User: The target is a Gossypium (cotton) protein annotated as hexaprenyldihydroxybenzoate methyltransferase, mitochondrial-like, possibly just one domain of it.

Target sequence: MYGAEEFRAIVNDDAERAEFWLENTIRVFDEMSLTPDECIKCIVSLLRATAYNWWKTLIFVVPREIITWDFFQAEFRKKYISQRFIYQKRKEFLELKQGRMSITEYELEFVRLSQYARECVSTETTMCKCFIEGLNEDIKLLVGILDINEFVVLVERACKADELNKEKEKADSGARDERKRSMSKFSQPSMN

Starting minibinder, 63 residues: MSVKSMRNAREQVKYLVEKGLLTPNRRFLFINAFEEVIAAYPGPEYKEIREAAEEAIRILKSN

Predicted complex (target, then binder):
């Protein structure tokens, strides 16, 4: 029982899982003292379904003398770790929403993920448009009408609106709790 | 911020108010934003921007 596991790409949209599998398999092969030639034979025998088809297609088009253990590791990383990771991060960017995040948290995540979708941030105007699309509706309406095309200004305005919304939410929670527990005669105070 | 952009914002706000499409919270957010524009642009060269923002505020504070 050597602890080596099969690799299936069927549900693998997760570069972390592919990386963990590769590193664990390398560790097992080191414990077994396999030579590089033995490593490539063994790891190919662990590939299933589309991962096996990927390997067979790849080695059909390359010279046999370059098909080494190092070659397998490099090509596996390119196929399942680097490209899948980038694809996943690009999808995360396109689907990013402010949701429960503060504007500061949303901005940080937006900027971090934007590196995987460079076409969306190629100009400051397109960057602003993409940022606006993920904002909560109150803030999106405000900044959309103000026609802000400078990202720093856009973030500043959105941040102030989000702060005001949070202060309103705290006030509403306090007032609701007071209404629940007691009969308050006060009119609602100024919301300005 | 250009005069054209601020006047367009004023007109869009006017439309939304006339149609009853702004909640009180959204009116408050707009008023705050226009007040900040006025404070940020005090020079005489920005008079038309301030006038558009002031008109937008007046509209937002109306029923």
């Amino acid at each position: 029982m050597y602890g080596a596991e099969e690799f299936r790409a069927i549900v693998n949209d997760d570069a972390e899982r592919a990386e963990f599998w590769l590193e664990n398999t390398i560790r097992v092969f080191d414990e077994m003292s396999l030579t590089p030639d033995e490593c490539i034979k063994c790891i190919v025998s662990l590939l299933r379904a589309t991962a096996y088809n990927w390997w067979k297609t790849l080695i059909f088009v390359v010279p046999r003398e370059i098909i080494t253990w190092d070659f397998f590791q490099a090509e596996f990383r390119k196929k399942y770790i680097s490209q899948r990771f980038i694809y996943q991060k690009r999808k995360e960017f396109l689907e990013l929403k402010q949701g429960r995040m503060s504007i500061t948290e949303y901005e940080l995540e937006f900027v971090r993920l934007s590196q995987y979708a460079r076409e969306c941030v190629s100009t400051e105007t397109t960057m602003c448009k993409c940022f606006i699309e993920g904002l909560n509706e109150d803030i999106k309406l405000l900044v959309g009408i103000l026609d802000i095309n400078e990202f720093v200004v856009l973030v500043e305005r959105a941040c102030k609106a989000d702060e005001l919304n949070k202060e309103k939410e705290k006030a509403d929670s306090g007032a609701r709790d007071e209404r629940k527990r007691s009969m308050s005669k006060f009119s609602q105070p100024s919301m300005n | 911020m250009s005069v054209k952009s601020m006047r367009n914002a004023r007109e869009q706000v006017k439309y939304l108010v006339e149609k009853g499409l702004l909640t009180p919270n959204r009116r408050f957010l707009f008023i705050n934003a226009f007040e900040e524009v006025i404070a940020a642009y005090p020079g005489p060269e920005y008079k038309e921007i301030r006038e558009a923002a002031e008109e937008a505020i007046r509209i937002l504070k109306s029923n």

Where does the binder sit?

Expert: On a mostly helical site, where the target's hydrophobic Leu141, Leu142, Ile145, Leu146, Ala161 and Leu164 lie among polar residues such as Asp138, Asp147, Arg157, Lys160 and Asn165. The structures and binding effects here, however reasonable, are computed rather than measured.

User: What does mutating the binder's leucine 29 to isoleucine do?

Expert: The variant is predicted to bind far more weakly. Leu29, in helix 2, rests against the target's Ala161 and Leu164; with isoleucine, no reliable binding arrangement emerges.

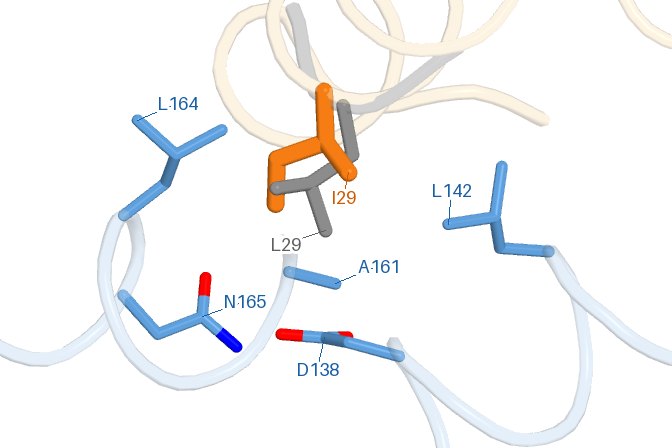
Leucine 29 to isoleucine, overlaid on the earlier pose, with the old side chain gray, the new orange, and target residues including Ala161 and Leu164 blue. Each close-up shows one of several predicted models, with close polar atoms joined by dashes; the discussion ignores those that don't recur across predictions.

User: And leucine 16 to tyrosine with asparagine 32 to tyrosine?

Expert: Binding is much less likely, by the model. Leu16 in helix 1 grazes the target's Ile145, and Asn32 in helix 2 meets its Leu164. The variant cannot be placed reliably, and either ring could be responsible.

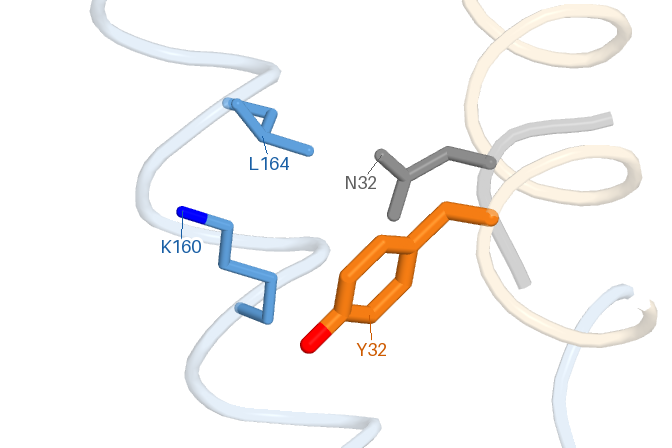
Asparagine 32 to tyrosine, near target Lys160 and Leu164.

User: What about leucine 29 to isoleucine with phenylalanine 30 to leucine?

Expert: This pair is predicted to bind more weakly than the start. Ile29 adds contacts with the target's Leu142 and Asn165, but Leu30 loses Leu141 while keeping Leu142 and Ile145. The binder's Gln12 and Phe28 also lose their packing, and Arg26 its salt bridge. The contacts don't explain why this fares less badly than Ile29 alone.

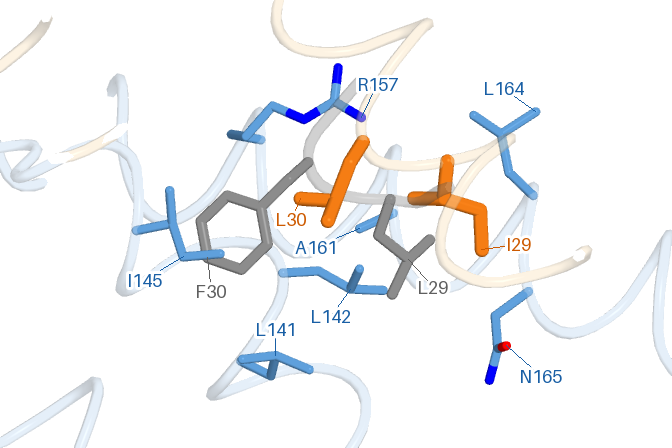
Leucine 29 to isoleucine and phenylalanine 30 to leucine, with target Leu141, Leu142, Ile145 and Leu164.

User: Arginine 26 to tyrosine with phenylalanine 30 to glutamate?

Expert: Predicted binding is far weaker, with no dependable placement. The binder's Arg26 pairs with the target's Asp138, and Phe30 covers its Leu141, Leu142 and Ile145. Burying a charge there is probably costly, though this trial doesn't separate the mutations.

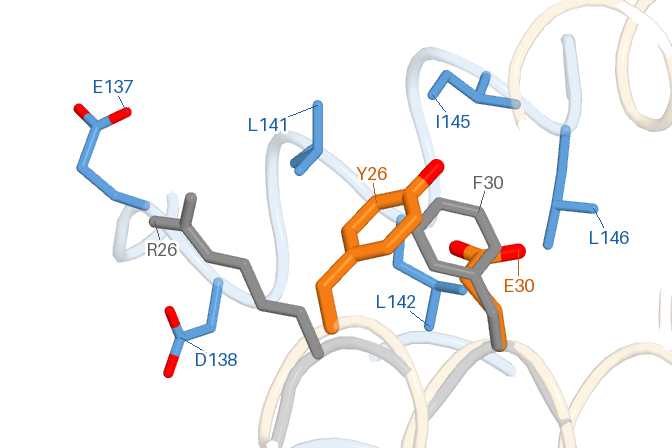
Arginine 26 to tyrosine and phenylalanine 30 to glutamate, overlaid near target Asp138, Leu141 and Ile145.

User: How do alanine 9 to glutamate and glutamate 36 to glutamine fare?

Expert: By the model, the variant is far less likely to bind, and its position is uncertain. Ala9 in helix 1 touches the target's Ile145, while Glu36 in helix 2 pairs with its Arg157. Either the added charge or the lost one could hurt.

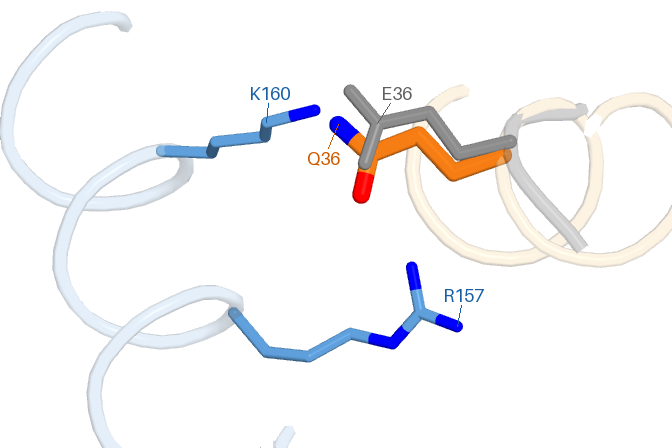
Glutamate 36 to glutamine, overlaid near target Arg157 and Lys160.

User: Arginine 26 to glutamate?

Expert: It is predicted to bind much more weakly, without a clear docking position. Arg26 lies against the target's Leu141 and Asp138, and reversing its charge probably turns attraction to that aspartate into repulsion.

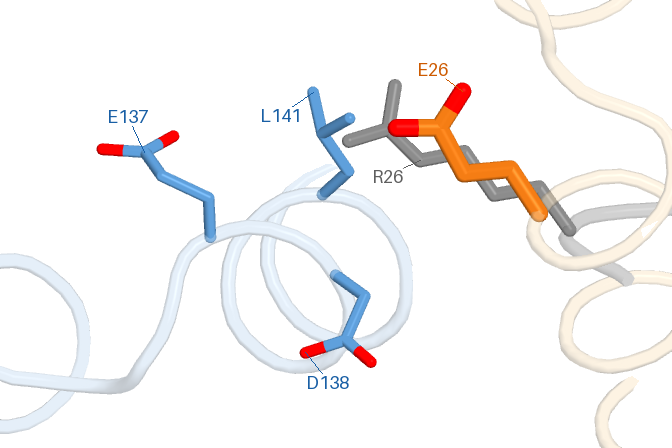
Arginine 26 to glutamate, beside target Glu137, Asp138 and Leu141.

User: Asparagine 25 to lysine with arginine 26 to tyrosine?

Expert: The model makes binding far less likely. These helix 2 residues originally supply a hydrogen bond to the target's Asn165 and the salt bridge to Asp138. Losing either may matter, but no trustworthy complex shows what replaces them.

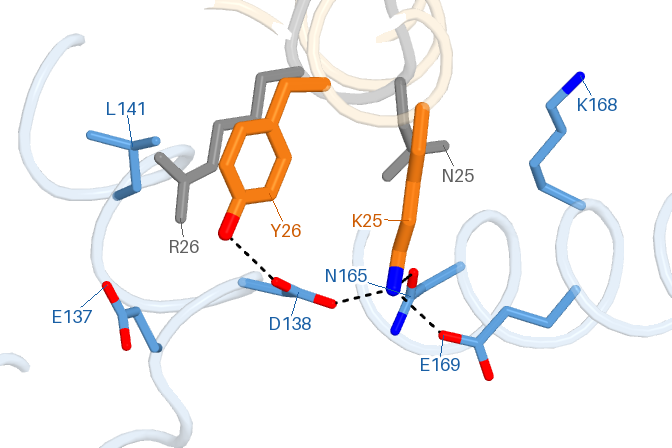
Asparagine 25 to lysine and arginine 26 to tyrosine, near target Asp138, Asn165 and Lys168.

User: Phenylalanine 28 to tyrosine with phenylalanine 30 to glutamine?

Expert: Much weaker binding is predicted, with no settled fit. The binder's Phe28 leans on the target's Leu164, and Phe30 on the patch around Leu142. Both mutations add polarity, which plausibly suits these oily surfaces poorly.

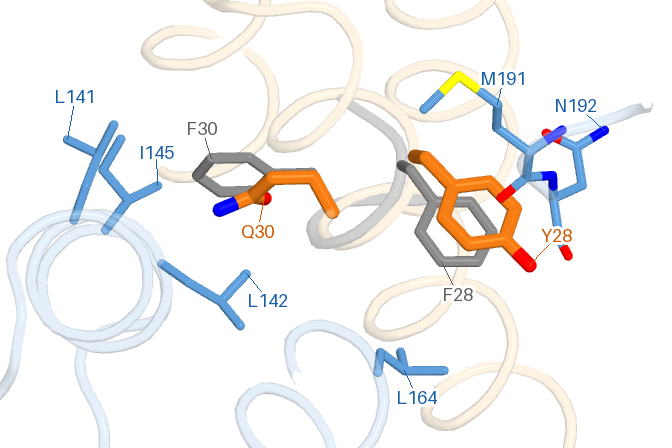
Phenylalanine 28 to tyrosine and phenylalanine 30 to glutamine, overlaid near target Leu142, Ile145 and Leu164.

User: Glutamate 36 to aspartate?

Expert: This variant is predicted to bind more tightly and becomes the running best. Glu36 forms a salt bridge with the target's Arg157, whereas Asp36 engages both Arg157 and Lys160. The shorter side chain seems to position the same charge better.

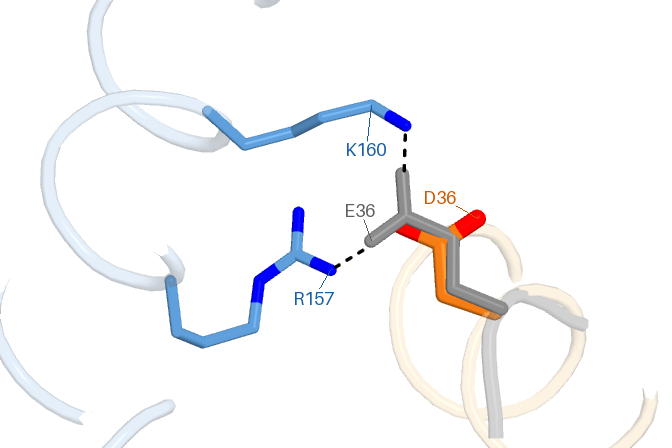
Glutamate 36 to aspartate, with target Arg157 and Lys160.

User: Keeping Asp36, what about alanine 9 to glutamate?

Expert: Binding becomes far less likely, by the model, and no convincing complex forms. The binder's small Ala9 sits against the target's Ile145, where a longer, charged side chain probably fits badly.

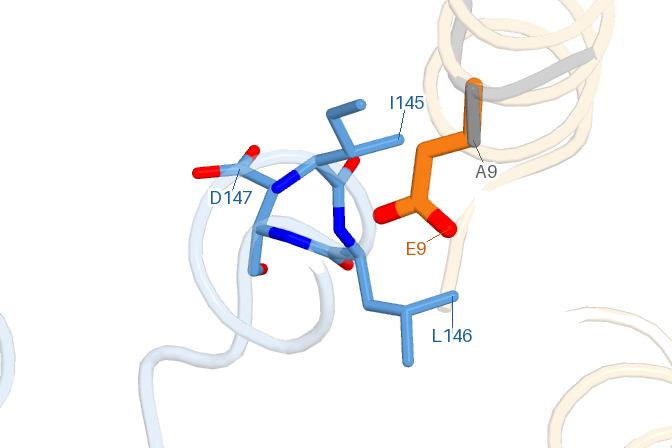
Alanine 9 to glutamate, overlaid near target Ile145, Leu146 and Asp147.

User: Phenylalanine 30 to valine?

Expert: The prediction is much weaker binding, with no reliable placement. Valine is hydrophobic, but probably too short to span the target's Leu141, Leu142 and Ile145 as the ring does.

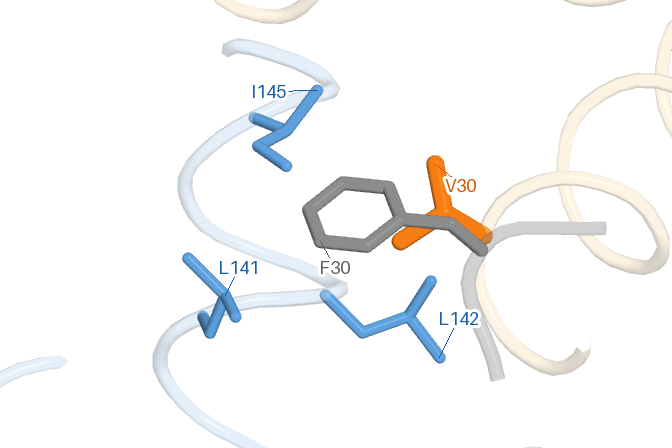
Phenylalanine 30 to valine, with target Leu141, Leu142 and Ile145.

User: Asparagine 25 to tyrosine with phenylalanine 30 to tryptophan?

Expert: That design is much less likely to bind, by the model, and its contacts are uncertain. The larger rings might disrupt Asn25's hydrogen bond to the target's Asn165 or crowd Phe30's patch; neither is tested alone.

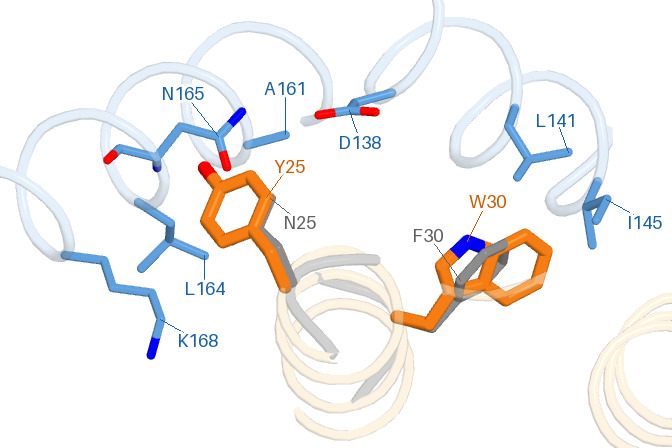
Asparagine 25 to tyrosine and phenylalanine 30 to tryptophan, overlaid near target Leu141, Ile145 and Asn165.

User: Phenylalanine 30 to asparagine?

Expert: It is predicted to bind far more weakly and finds no definite position. A small polar amide presumably cannot replace the ring against the target's Leu141, Leu142 and Ile145.

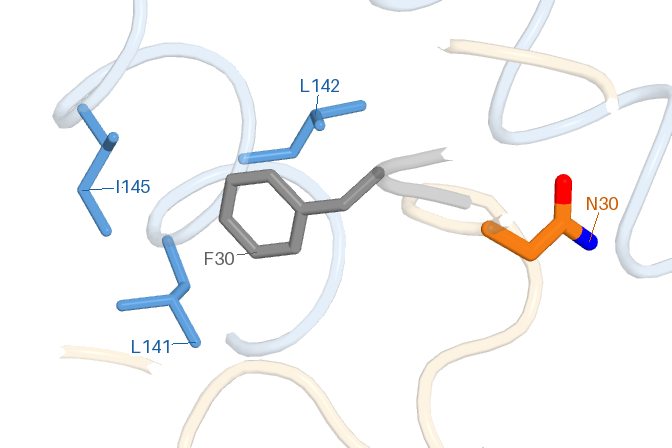
Phenylalanine 30 to asparagine, overlaid near target Leu141, Leu142 and Ile145.

User: Arginine 26 to glutamine with alanine 40 to glutamate?

Expert: Tighter binding is predicted, so both join Asp36 in the running best. Gln26 trades the salt bridge with the target's Asp138 for a hydrogen bond and still touches Leu141. Ala40 in helix 2 has no lasting contact, but Glu40 forms a salt bridge with the target's Arg157. The binder's Leu29 also reaches Asp138, and its Ala33 shifts from Arg157 to Leu142. Neither mutation can be credited alone.

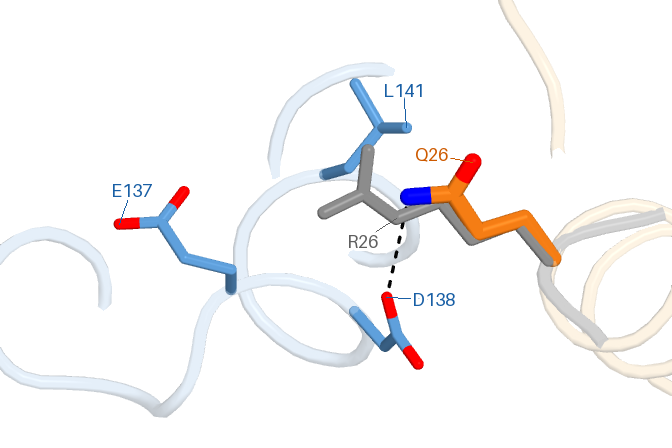
Arginine 26 to glutamine, beside target Glu137, Asp138 and Leu141.

User: Serine 5 to lysine with serine 62 to alanine?

Expert: Predicted binding is about the same, so neither is kept. In the running best, Ser5 in helix 1 only brushes the target's Asp147; Lys5 lies against it and hydrogen-bonds to its backbone, without evident benefit. The binder's loop position 62 makes no steady contact either way.

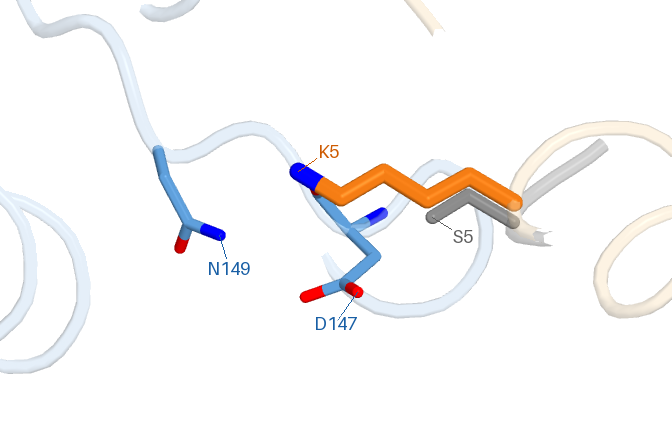
Serine 5 to lysine, near target Asp147 and Asn149.

User: Glutamate 11 to aspartate?

Expert: The variant is about as likely to bind, by the model, and the running best stands. Neither side chain at this helix 1 position consistently touches the target.

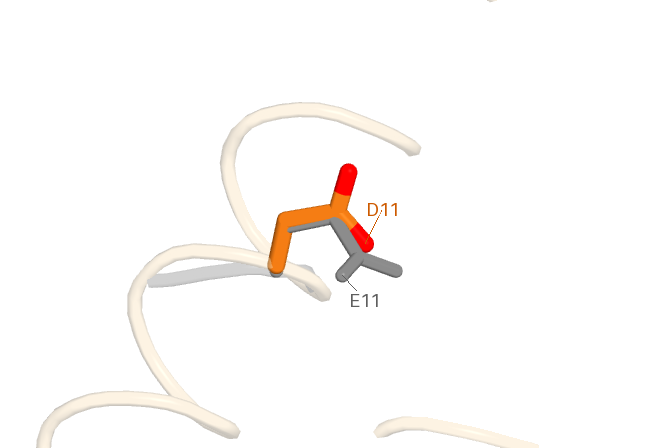
Glutamate 11 to aspartate, with no target residue close enough to draw.

User: Glutamine 12 to threonine with valine 37 to tryptophan?

Expert: This design is predicted to bind far more weakly. Thr12 in helix 1 keeps Gln12's contact with the target's Ile145. In helix 2, Trp37 presses on the target's Arg157, which Val37 only skims, and Leu29 loses touch with Asp138. The bulky ring may disturb the fit, but the contacts don't clearly explain so large a drop.

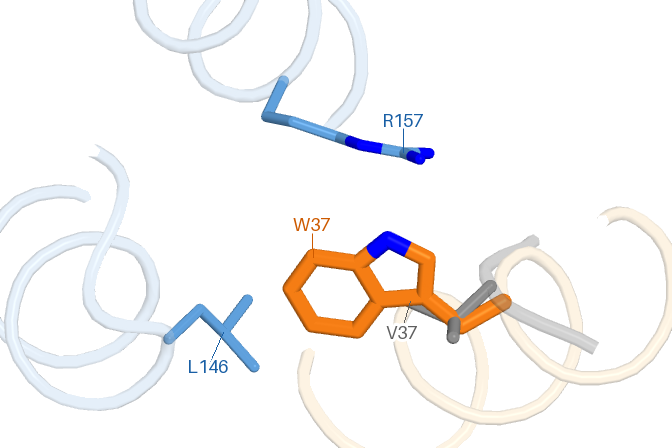
Valine 37 to tryptophan, with target Leu146 and Arg157.

User: Which design is best overall?

Expert: The one combining arginine 26 to glutamine, glutamate 36 to aspartate and alanine 40 to glutamate. It is predicted to bind far more tightly than the start, with a confidently modelled interface.

Final sequence: MSVKSMRNAREQVKYLVEKGLLTPNQRFLFINAFEDVIAEYPGPEYKEIREAAEEAIRILKSN

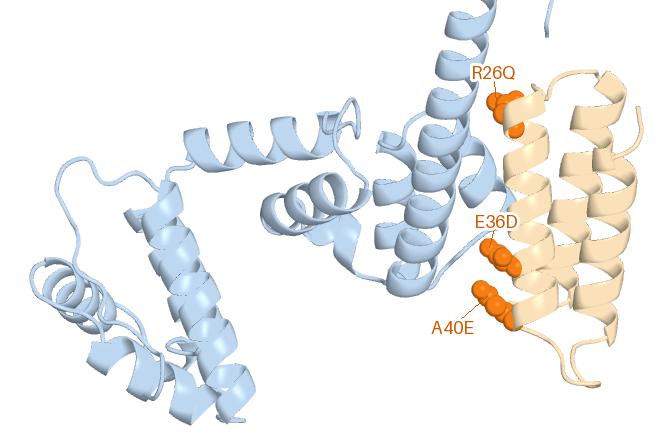
The final complex, with the target pale blue, the binder pale orange and the mutated side chains as orange spheres.

User: What does this target want from a binder?

Expert: The predictions favor a hydrophobic center on helix 2: Phe30 against the target's Leu141, Leu142 and Ile145, and Leu29 against its Ala161 and Leu164. The binder's Phe28, Ala33 and Phe34 extend that surface, while Ala9 and Gln12 meet Ile145 from helix 1.

Around this center, they favor binder amides at 25, 26 and 32, hydrogen-bonding to the target's Asp138, Asn165 and Lys160, and acids facing its basic patch: Asp36 for Arg157 and Lys160, and Glu40 for Arg157. The support for Gln26 and Glu40 comes only as a pair.

They argue against glutamate at binder positions 9 or 26, isoleucine at 29, and small or polar replacements for Phe30. Every variant introducing tyrosine or tryptophan also fares much worse, though always with another mutation present.